# Designing a minibinder for a Clostridium immunity protein

The target is an Immunity protein 30 domain-containing protein from Clostridium, possibly represented here by a single domain. Its binding site is mostly helical, with a glutamate-rich stretch beside a region of lysines and aromatic side chains. All structures and binding effects described here were inferred by computation, not observed in experiments.

Target sequence: MIKNEELKLIEELGKIRFLDSDKEDDDEMEEEIEEKIERYENILFKLSESKEVSIISKLCSIAEDKATELSAVEYLLKVILKIVRNNDIEQGINQIIEGTLYMVPKARQKAIKLHIWILKDGNLRGKYIDALKNTQYEKKTVIKELLKEIMIMFKDEFNINEILQQI

Starting binder, 86 residues: SREEIREVLREIRRILEENGITVPSLDLSNIRDLRRQFRNARQGFAELISQFGDGENGWLDIDDPIFQRLRELFERARRLFRELRR

The two are predicted to dock like this:
Amino acid sequence: MIKNEELKLIEELGKIRFLDSDKEDDDEMEEEIEEKIERYENILFKLSESKEVSIISKLCSIAEDKATELSAVEYLLKVILKIVRNNDIEQGINQIIEGTLYMVPKARQKAIKLHIWILKDGNLRGKYIDALKNTQYEKKTVIKELLKEIMIMFKDEFNINEILQQI
Amino acid sequence: SREEIREVLREIRRILEENGITVPSLDLSNIRDLRRQFRNARQGFAELISQFGDGENGWLDIDDPIFQRLRELFERARRLFRELRR
Repeated sequence: MIKNEELKLIEELGKIRFLDSDKEDDDEMEEEIEEKIERYENILFKLSESKEVSIISKLCSIAEDKATELSAVEYLLKVILKIVRNNDIEQGINQIIEGTLYMVPKARQKAIKLHIWILKDGNLRGKYIDALKNTQYEKKTVIKELLKEIMIMFKDEFNINEILQQI
Repeated sequence: SREEIREVLREIRRILEENGITVPSLDLSNIRDLRRQFRNARQGFAELISQFGDGENGWLDIDDPIFQRLRELFERARRLFRELRR
């Protein structure tokens, strides 16, 4: 059950997720952007301790490919993985699969990164493959297309061809 | 002060470069170049966060001391820029 405090933090995270500075010369504007980045990162730090895997799909929906000035989006992905590792990994991975449906296409590049990090993590990779075997056809098709793109981008460094044969 | 910002930015750059991230080196004599270098450092941090290690040494954990130290340095730089403005 998601705590009311966590829901409010996720809502605030969504409201500040676009960090764009059009005016490099405006010190006040740049300070406002830096304060938003700091708040974004502090919210993520708080949420990283969550015991509720169901916030993962909500966090996925926050990701944006076009969010300017966001080192914080990379931090968002790391927080998602921390929550997976520290809770029920199988449920957490299922939440990532569901959340990926909300990331494509607006955060497709971030979804690619998130899935690469899973493929490279020896503690997550096997459970990810197992989860995909049990994923409904429509959702699985979305993930397969993402995996095919990763396979092409990296000359199958991650042995995705073998994964695609299994799922 | 500006000198304190320079010290923080140099330390951030040193840490990032020790970890394989090249950060441009600007002349830090004026406030505009200090802000530009801070943005460059932020981009470098994003690149570090996004890196995948070789083999099974995958990726920076958000609890990693390097990650924590960089967060602290960025927060300190933000405070110093706020103080410098006033």

The binder met the site with helix 2, helix 3 and the loop between them. Each candidate was made from the running best and compared with it, and all mutations were in the binder.

## Arg36Lys and Glu75His

With Arg36Lys and Glu75His, predicted binding was essentially unchanged. His75 rested against target Glu38, where the glutamate had placed a like charge, while Lys36 gave up a marginal contact with target Glu24. Relieving the apparent repulsion brought no net gain in this pairing, and the starting design remained the running best.

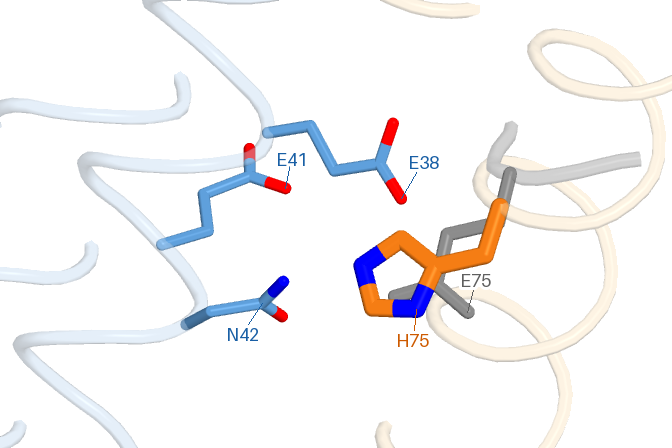
Glu75His near target Glu38, Glu41 and Asn42, with the old side chain gray, the new one orange and target residues blue. The close-ups each come from a single predicted structure, whose polar contacts are dashed; the description keeps to bonds found in a majority of the models.

## Ile62Val and Phe74Gln

The candidate carrying Ile62Val and Phe74Gln outperformed the starting design in silico. In the loop, the smaller valine kept isoleucine's contacts with target Tyr75, Lys78 and Lys82. On helix 3, Gln74 grazed target Glu41, whereas phenylalanine had made no lasting contact. These modest changes did not explain the gain. Both mutations were carried forward.

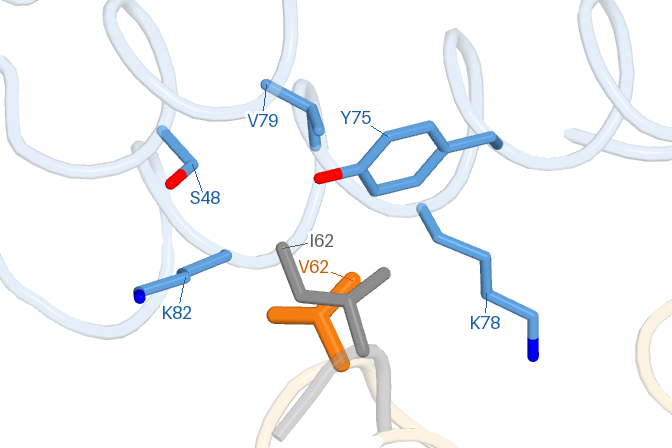
Ile62Val beside target Tyr75, Lys78, Val79 and Lys82.

## Phe38Arg and Phe45Ile

Phe38Arg and Phe45Ile, both on helix 2, improved predicted binding. In the running best, Phe38 had no persistent partner, but arginine formed salt bridges with target Glu31 and Glu34. Position 45 merely shifted its light contact from target Ser71 to Tyr75. Adding positive charge opposite the glutamates was the likelier cause, though it was not tested alone. This candidate became the running best.

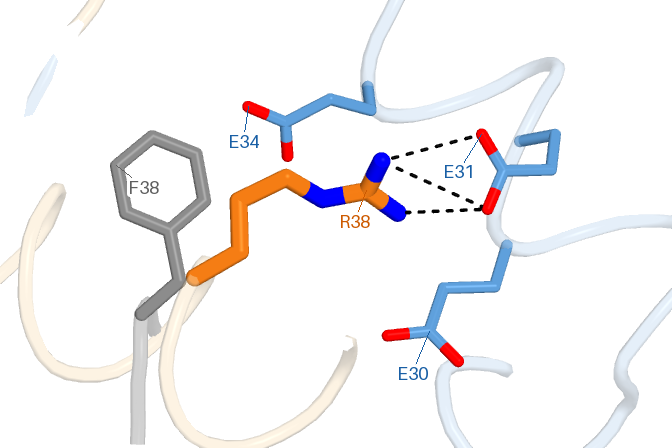
Phe38Arg facing target Glu30, Glu31 and Glu34.

## Ile31Pro and Trp59Ile

The modelled interaction got weaker with Ile31Pro and Trp59Ile. Ile59 reached target Lys120, whereas the tryptophan had been largely disengaged. Position 31 stayed clear of the target, but proline may have disturbed helix 2 by restricting its backbone. Binder Arg71 also lost a salt bridge with target Glu41. The pair was dropped.

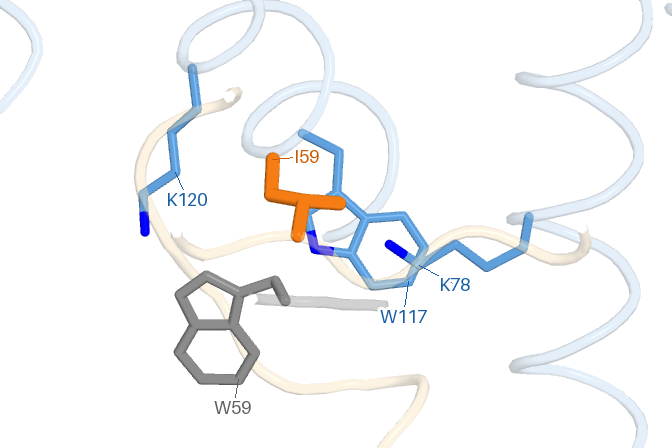
Trp59Ile near target Lys78, Trp117 and Lys120.

## Arg42Met, Phe52Tyr, Asp63Thr and Gln74Pro

Combining Arg42Met, Phe52Tyr, Asp63Thr and Gln74Pro greatly reduced predicted binding, and the binder could not be placed reliably. Binder Arg42 had paired with target Glu34 and Glu69, Asp63 with target Lys82, and Phe52 had lain against target Lys113, Ile116 and Trp117. Lost charges, an added hydroxyl or a proline in helix 3 could each have contributed. None was kept.

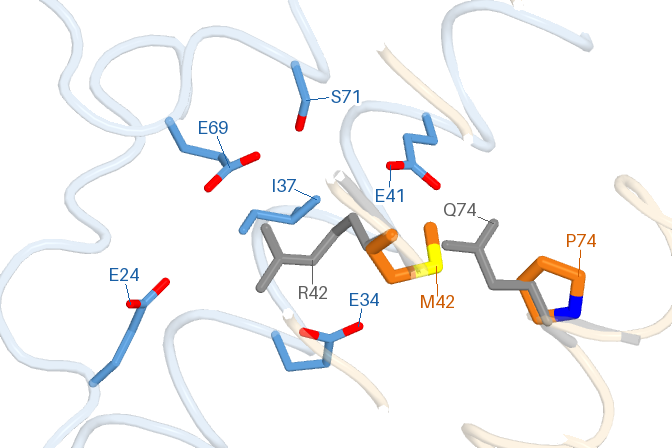
Arg42Met and Gln74Pro laid onto the earlier design's pose, with target Glu34, Ile37, Glu41 and Glu69.

## Arg32Ala, Arg35Phe, Ile49Leu and Arg85Asn

A candidate with Arg32Ala, Arg35Phe, Ile49Leu and Arg85Asn was expected to be a much weaker binder. The arginines had formed salt bridges with target Asp27, Glu31 and Glu35, and their neutral replacements made faint contacts at most. Leu49 lay against target Glu74 and Lys78, without isoleucine's backbone hydrogen bond to the latter. Stripping charge from opposite the acidic stretch probably dominated, and the set was discarded.

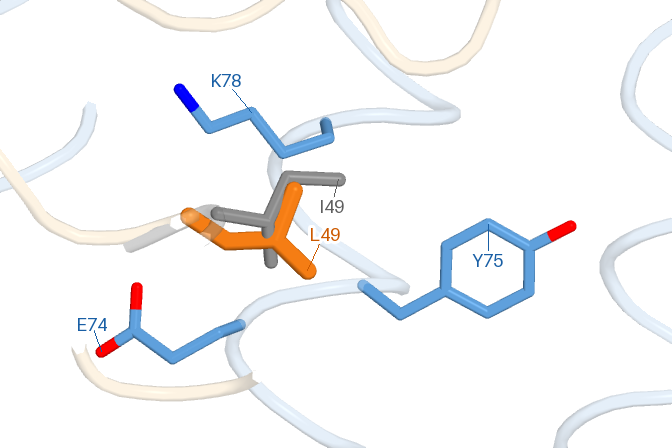
Ile49Leu beside target Glu74, Tyr75 and Lys78.

## Arg38Pro and Arg42Ala

Arg38Pro with Arg42Ala underperformed severely in silico, leaving no trustworthy model of the complex. Together the arginines had engaged target Glu31, Glu34 and Glu69. Neither replacement could form salt bridges, and a proline within helix 2 may also have bent it. The running best stood.

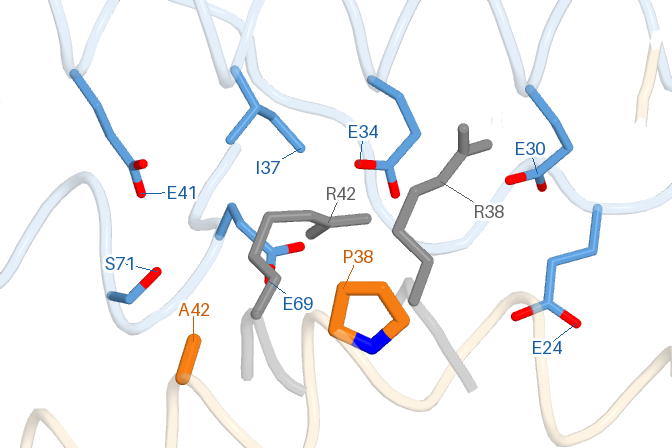
Arg42Ala and Arg38Pro with target Glu30, Glu34, Ile37 and Glu69.

## Arg32Leu and Arg42Ile

Predicted binding fell steeply with Arg32Leu and Arg42Ile, and the binder's placement was again uncertain. Hydrocarbon side chains could replace neither Arg32's salt bridge to target Asp27 nor Arg42's to target Glu34 and Glu69. This loss came without any new proline, which strengthened the case that charge mattered. Both mutations were rejected.

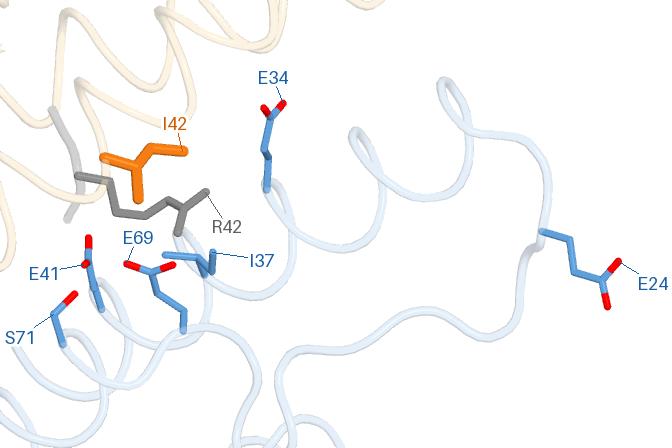
Arg42Ile near target Glu34, Ile37 and Glu69.

## Gln51Leu and Arg78Lys

Gln51Leu and Arg78Lys made the modelled interaction far weaker, with no dependable binding orientation. Binder Arg78 had bridged target Glu34 and Glu41, while Gln51 had only brushed target Trp117. Lysine keeps the charge but lacks arginine's broad guanidinium group, which may have been needed to span the glutamates. The leucine could also have been responsible, and neither was retained.

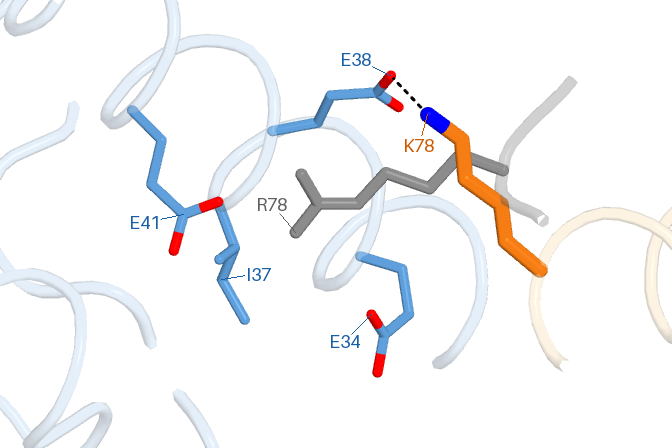
Arg78Lys facing target Glu34, Ile37, Glu38 and Glu41.

## Ala46Gly, Ile49Leu, Gln51Ser and Trp59Ile

With Ala46Gly, Ile49Leu, Gln51Ser and Trp59Ile, the candidate was expected to be a stronger binder. Gly46 sat lightly near target Leu70, Ser71 and Glu74, where alanine had pressed on Ser71 and Tyr75. Leu49 shifted from target Lys78 toward Glu74 while keeping Tyr75, and Ile59 just reached Lys78. Ser51 made a backbone hydrogen bond with target Trp117, and binder Ser50 gained a hydrogen bond to target Lys113.

Smaller side chains may have let the end of helix 2 and the loop settle more closely, though no mutation could be credited alone. All were carried forward, including Ile49Leu and Trp59Ile, which had earlier been part of losing combinations.

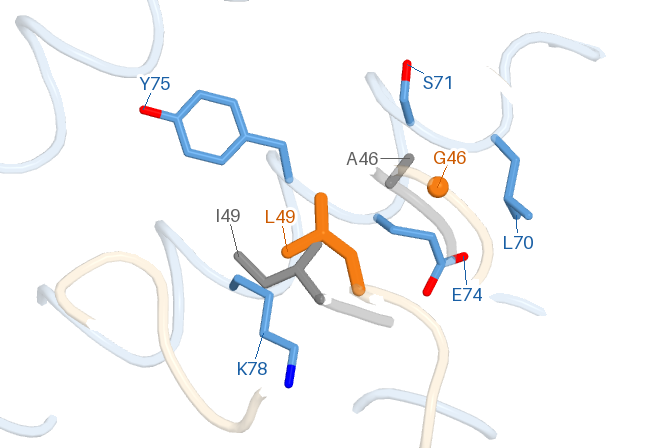
Ile49Leu and Ala46Gly beside target Leu70, Ser71, Glu74, Tyr75 and Lys78.

## Arg42Lys and Asp54Ser

Arg42Lys and Asp54Ser reduced predicted binding. Lys42 kept the salt bridge to target Glu34 but lost the one to Glu69, along with contact with Ile37. Ser54 gave up aspartate's pairing with target Lys120, although it also removed a like charge near target Glu157. Either lost salt bridge might have explained the decline, and the running best was unchanged.

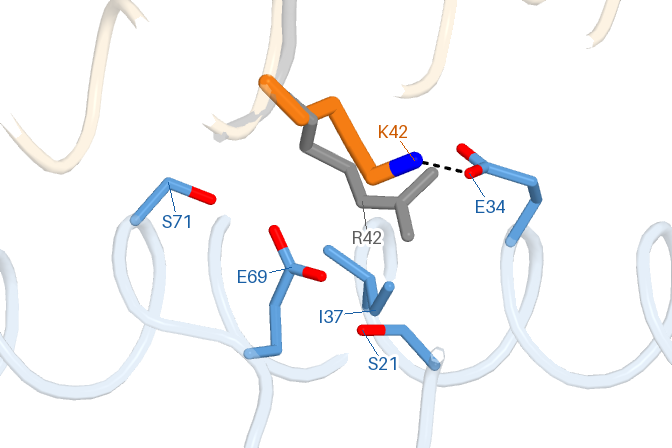
Arg42Lys near target Glu34, Ile37 and Glu69.

## Asn40Ala and Leu60Ile

Asn40Ala with Leu60Ile performed about as well as the running best in silico. Position 40 had no regular partner before or after. Ile60 preserved leucine's backbone hydrogen bond with target Lys78, an interaction that needs no particular side chain. Neither mutation was adopted.

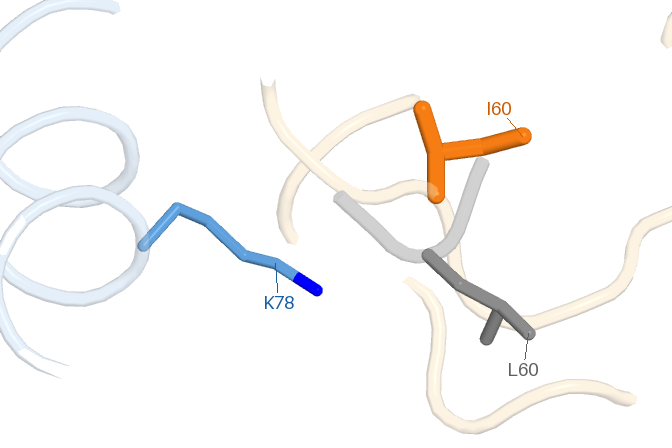
Leu60Ile beside target Lys78.

## Arg39Gln, Phe52Glu, Gln74Ile and Arg82Glu

The combination of Arg39Gln, Phe52Glu, Gln74Ile and Arg82Glu underperformed in silico. Phe52 had nestled among target Lys113, Ile116, Trp117, Lys120 and Phe154, whereas glutamate touched only Trp117. Gln39 traded salt bridges with target Glu24 and Glu30 for a hydrogen bond to Glu30. Glu82 lost the pairing with target Glu38, and Ile74 lost a slight contact with target Glu41. Both nonpolar packing and charge matching appeared to suffer, and the set was dropped.

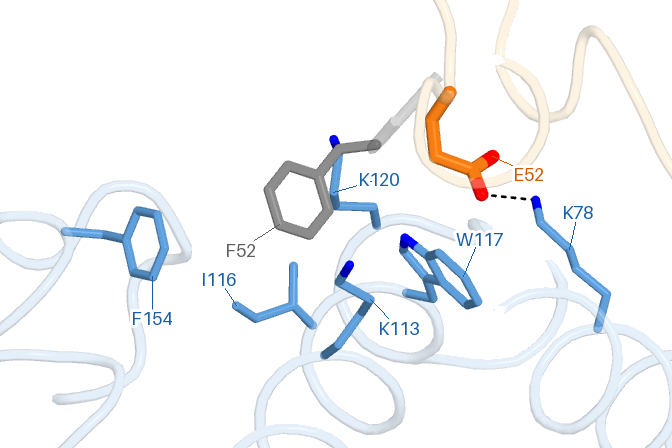
Phe52Glu among target Lys113, Ile116, Trp117, Lys120 and Phe154.

## Arg35Gly and Arg78Leu

Arg35Gly and Arg78Leu weakened the modelled interaction. Gly35 lost the salt bridges to target Asp27 and Glu31. Leu78 still lay against target Glu34 and Glu38 but could not pair with Glu34 or Glu41, suggesting that packing alone was a poor substitute. The mutations were not kept.

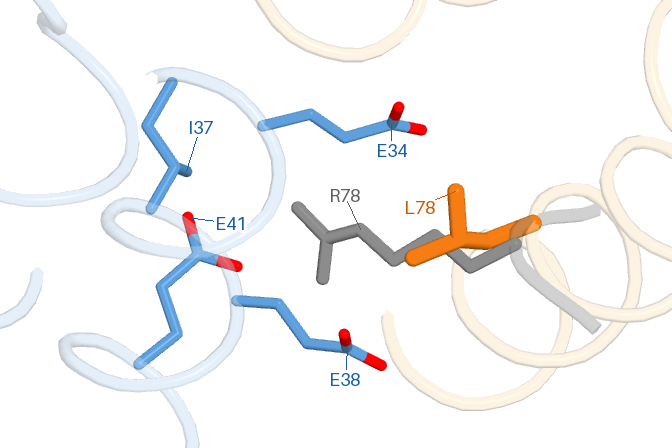
Arg78Leu facing target Glu34, Ile37, Glu38 and Glu41.

## Leu60Glu and Val62Ile

Leu60Glu and Val62Ile left predicted binding about the same. Glu60 lost the backbone hydrogen bond with target Lys78 and only skimmed that lysine and target Arg85. Restoring Ile62 added target Val79 to valine's contacts. The changes may have offset each other or mattered little, and the running best stayed in place.

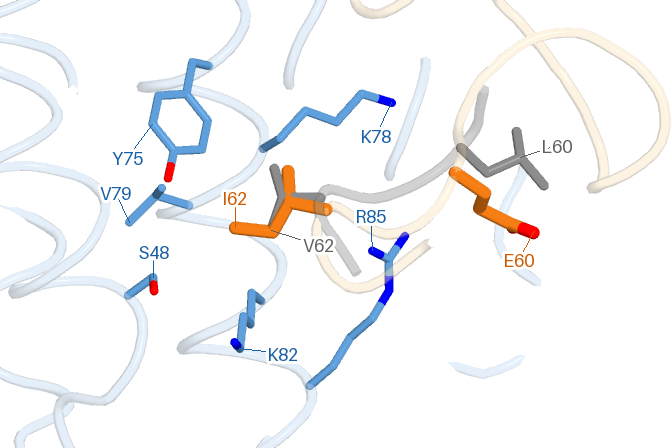
Val62Ile and Leu60Glu near target Tyr75, Lys78, Val79, Lys82 and Arg85.

## Arg42Tyr and Asp54Leu

Predicted binding was sharply reduced by Arg42Tyr and Asp54Leu. Tyr42 found new hydrogen bonds with target Glu41, Ser71 and Ala72 but lost the salt bridges to Glu34 and Glu69. Leu54 hardly met target Lys120, aspartate's former partner. The new neutral contacts apparently could not make up for the lost charge pairs, and the candidate was rejected.

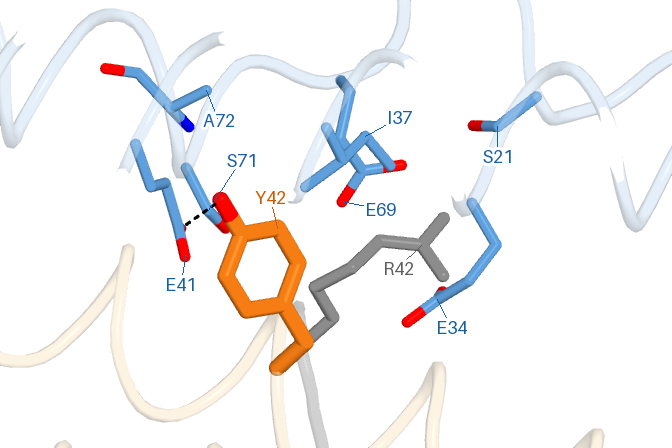
Arg42Tyr among target Glu34, Ile37, Glu41, Glu69, Ser71 and Ala72.

## The final design

The overall best carried Phe38Arg, Phe45Ile, Ala46Gly, Ile49Leu, Gln51Ser, Trp59Ile, Ile62Val and Phe74Gln. It far outperformed the starting design in silico, and its interface was predicted with confidence.

Final sequence: SREEIREVLREIRRILEENGITVPSLDLSNIRDLRRQRRNARQGIGELLSSFGDGENGILDVDDPIFQRLRELQERARRLFRELRR

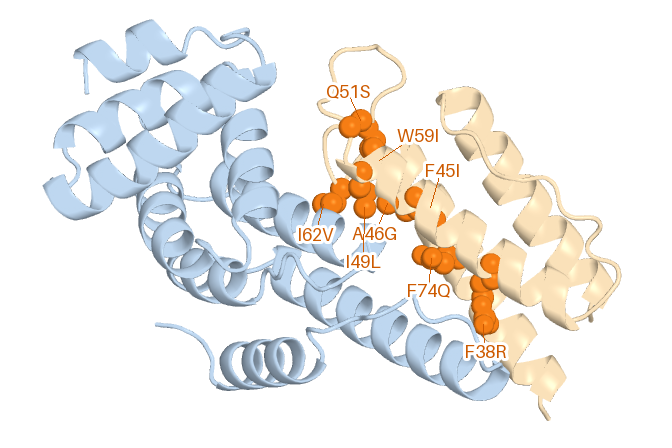
The final complex, with the target pale blue, the binder pale orange and side chains that differ from the start as orange spheres.

## What the predictions favored

Opposite the target's acidic surface, the predictions favored arginines at binder positions 35, 38, 39 and 42 on helix 2, and 78, 82 and 85 on helix 3. Every candidate that replaced Arg42 or Arg78 fared worse, even with lysine, although other mutations always came along.

In the loop, they favored an aromatic Phe52 against target Ile116, Trp117 and Phe154, with Asp54 and Asp63 answering target Lys120 and Lys82. Nonpolar binder residues at 49, 62 and 67 covered target Tyr75, and small residues at 46 and 51 were part of an improved combination. Binder positions 36, 40, 60 and 75 appeared tolerant of the changes tried.

The models argued against removing or reversing positive charge opposite the glutamates, making binder position 52 acidic, and placing proline in the binding helices.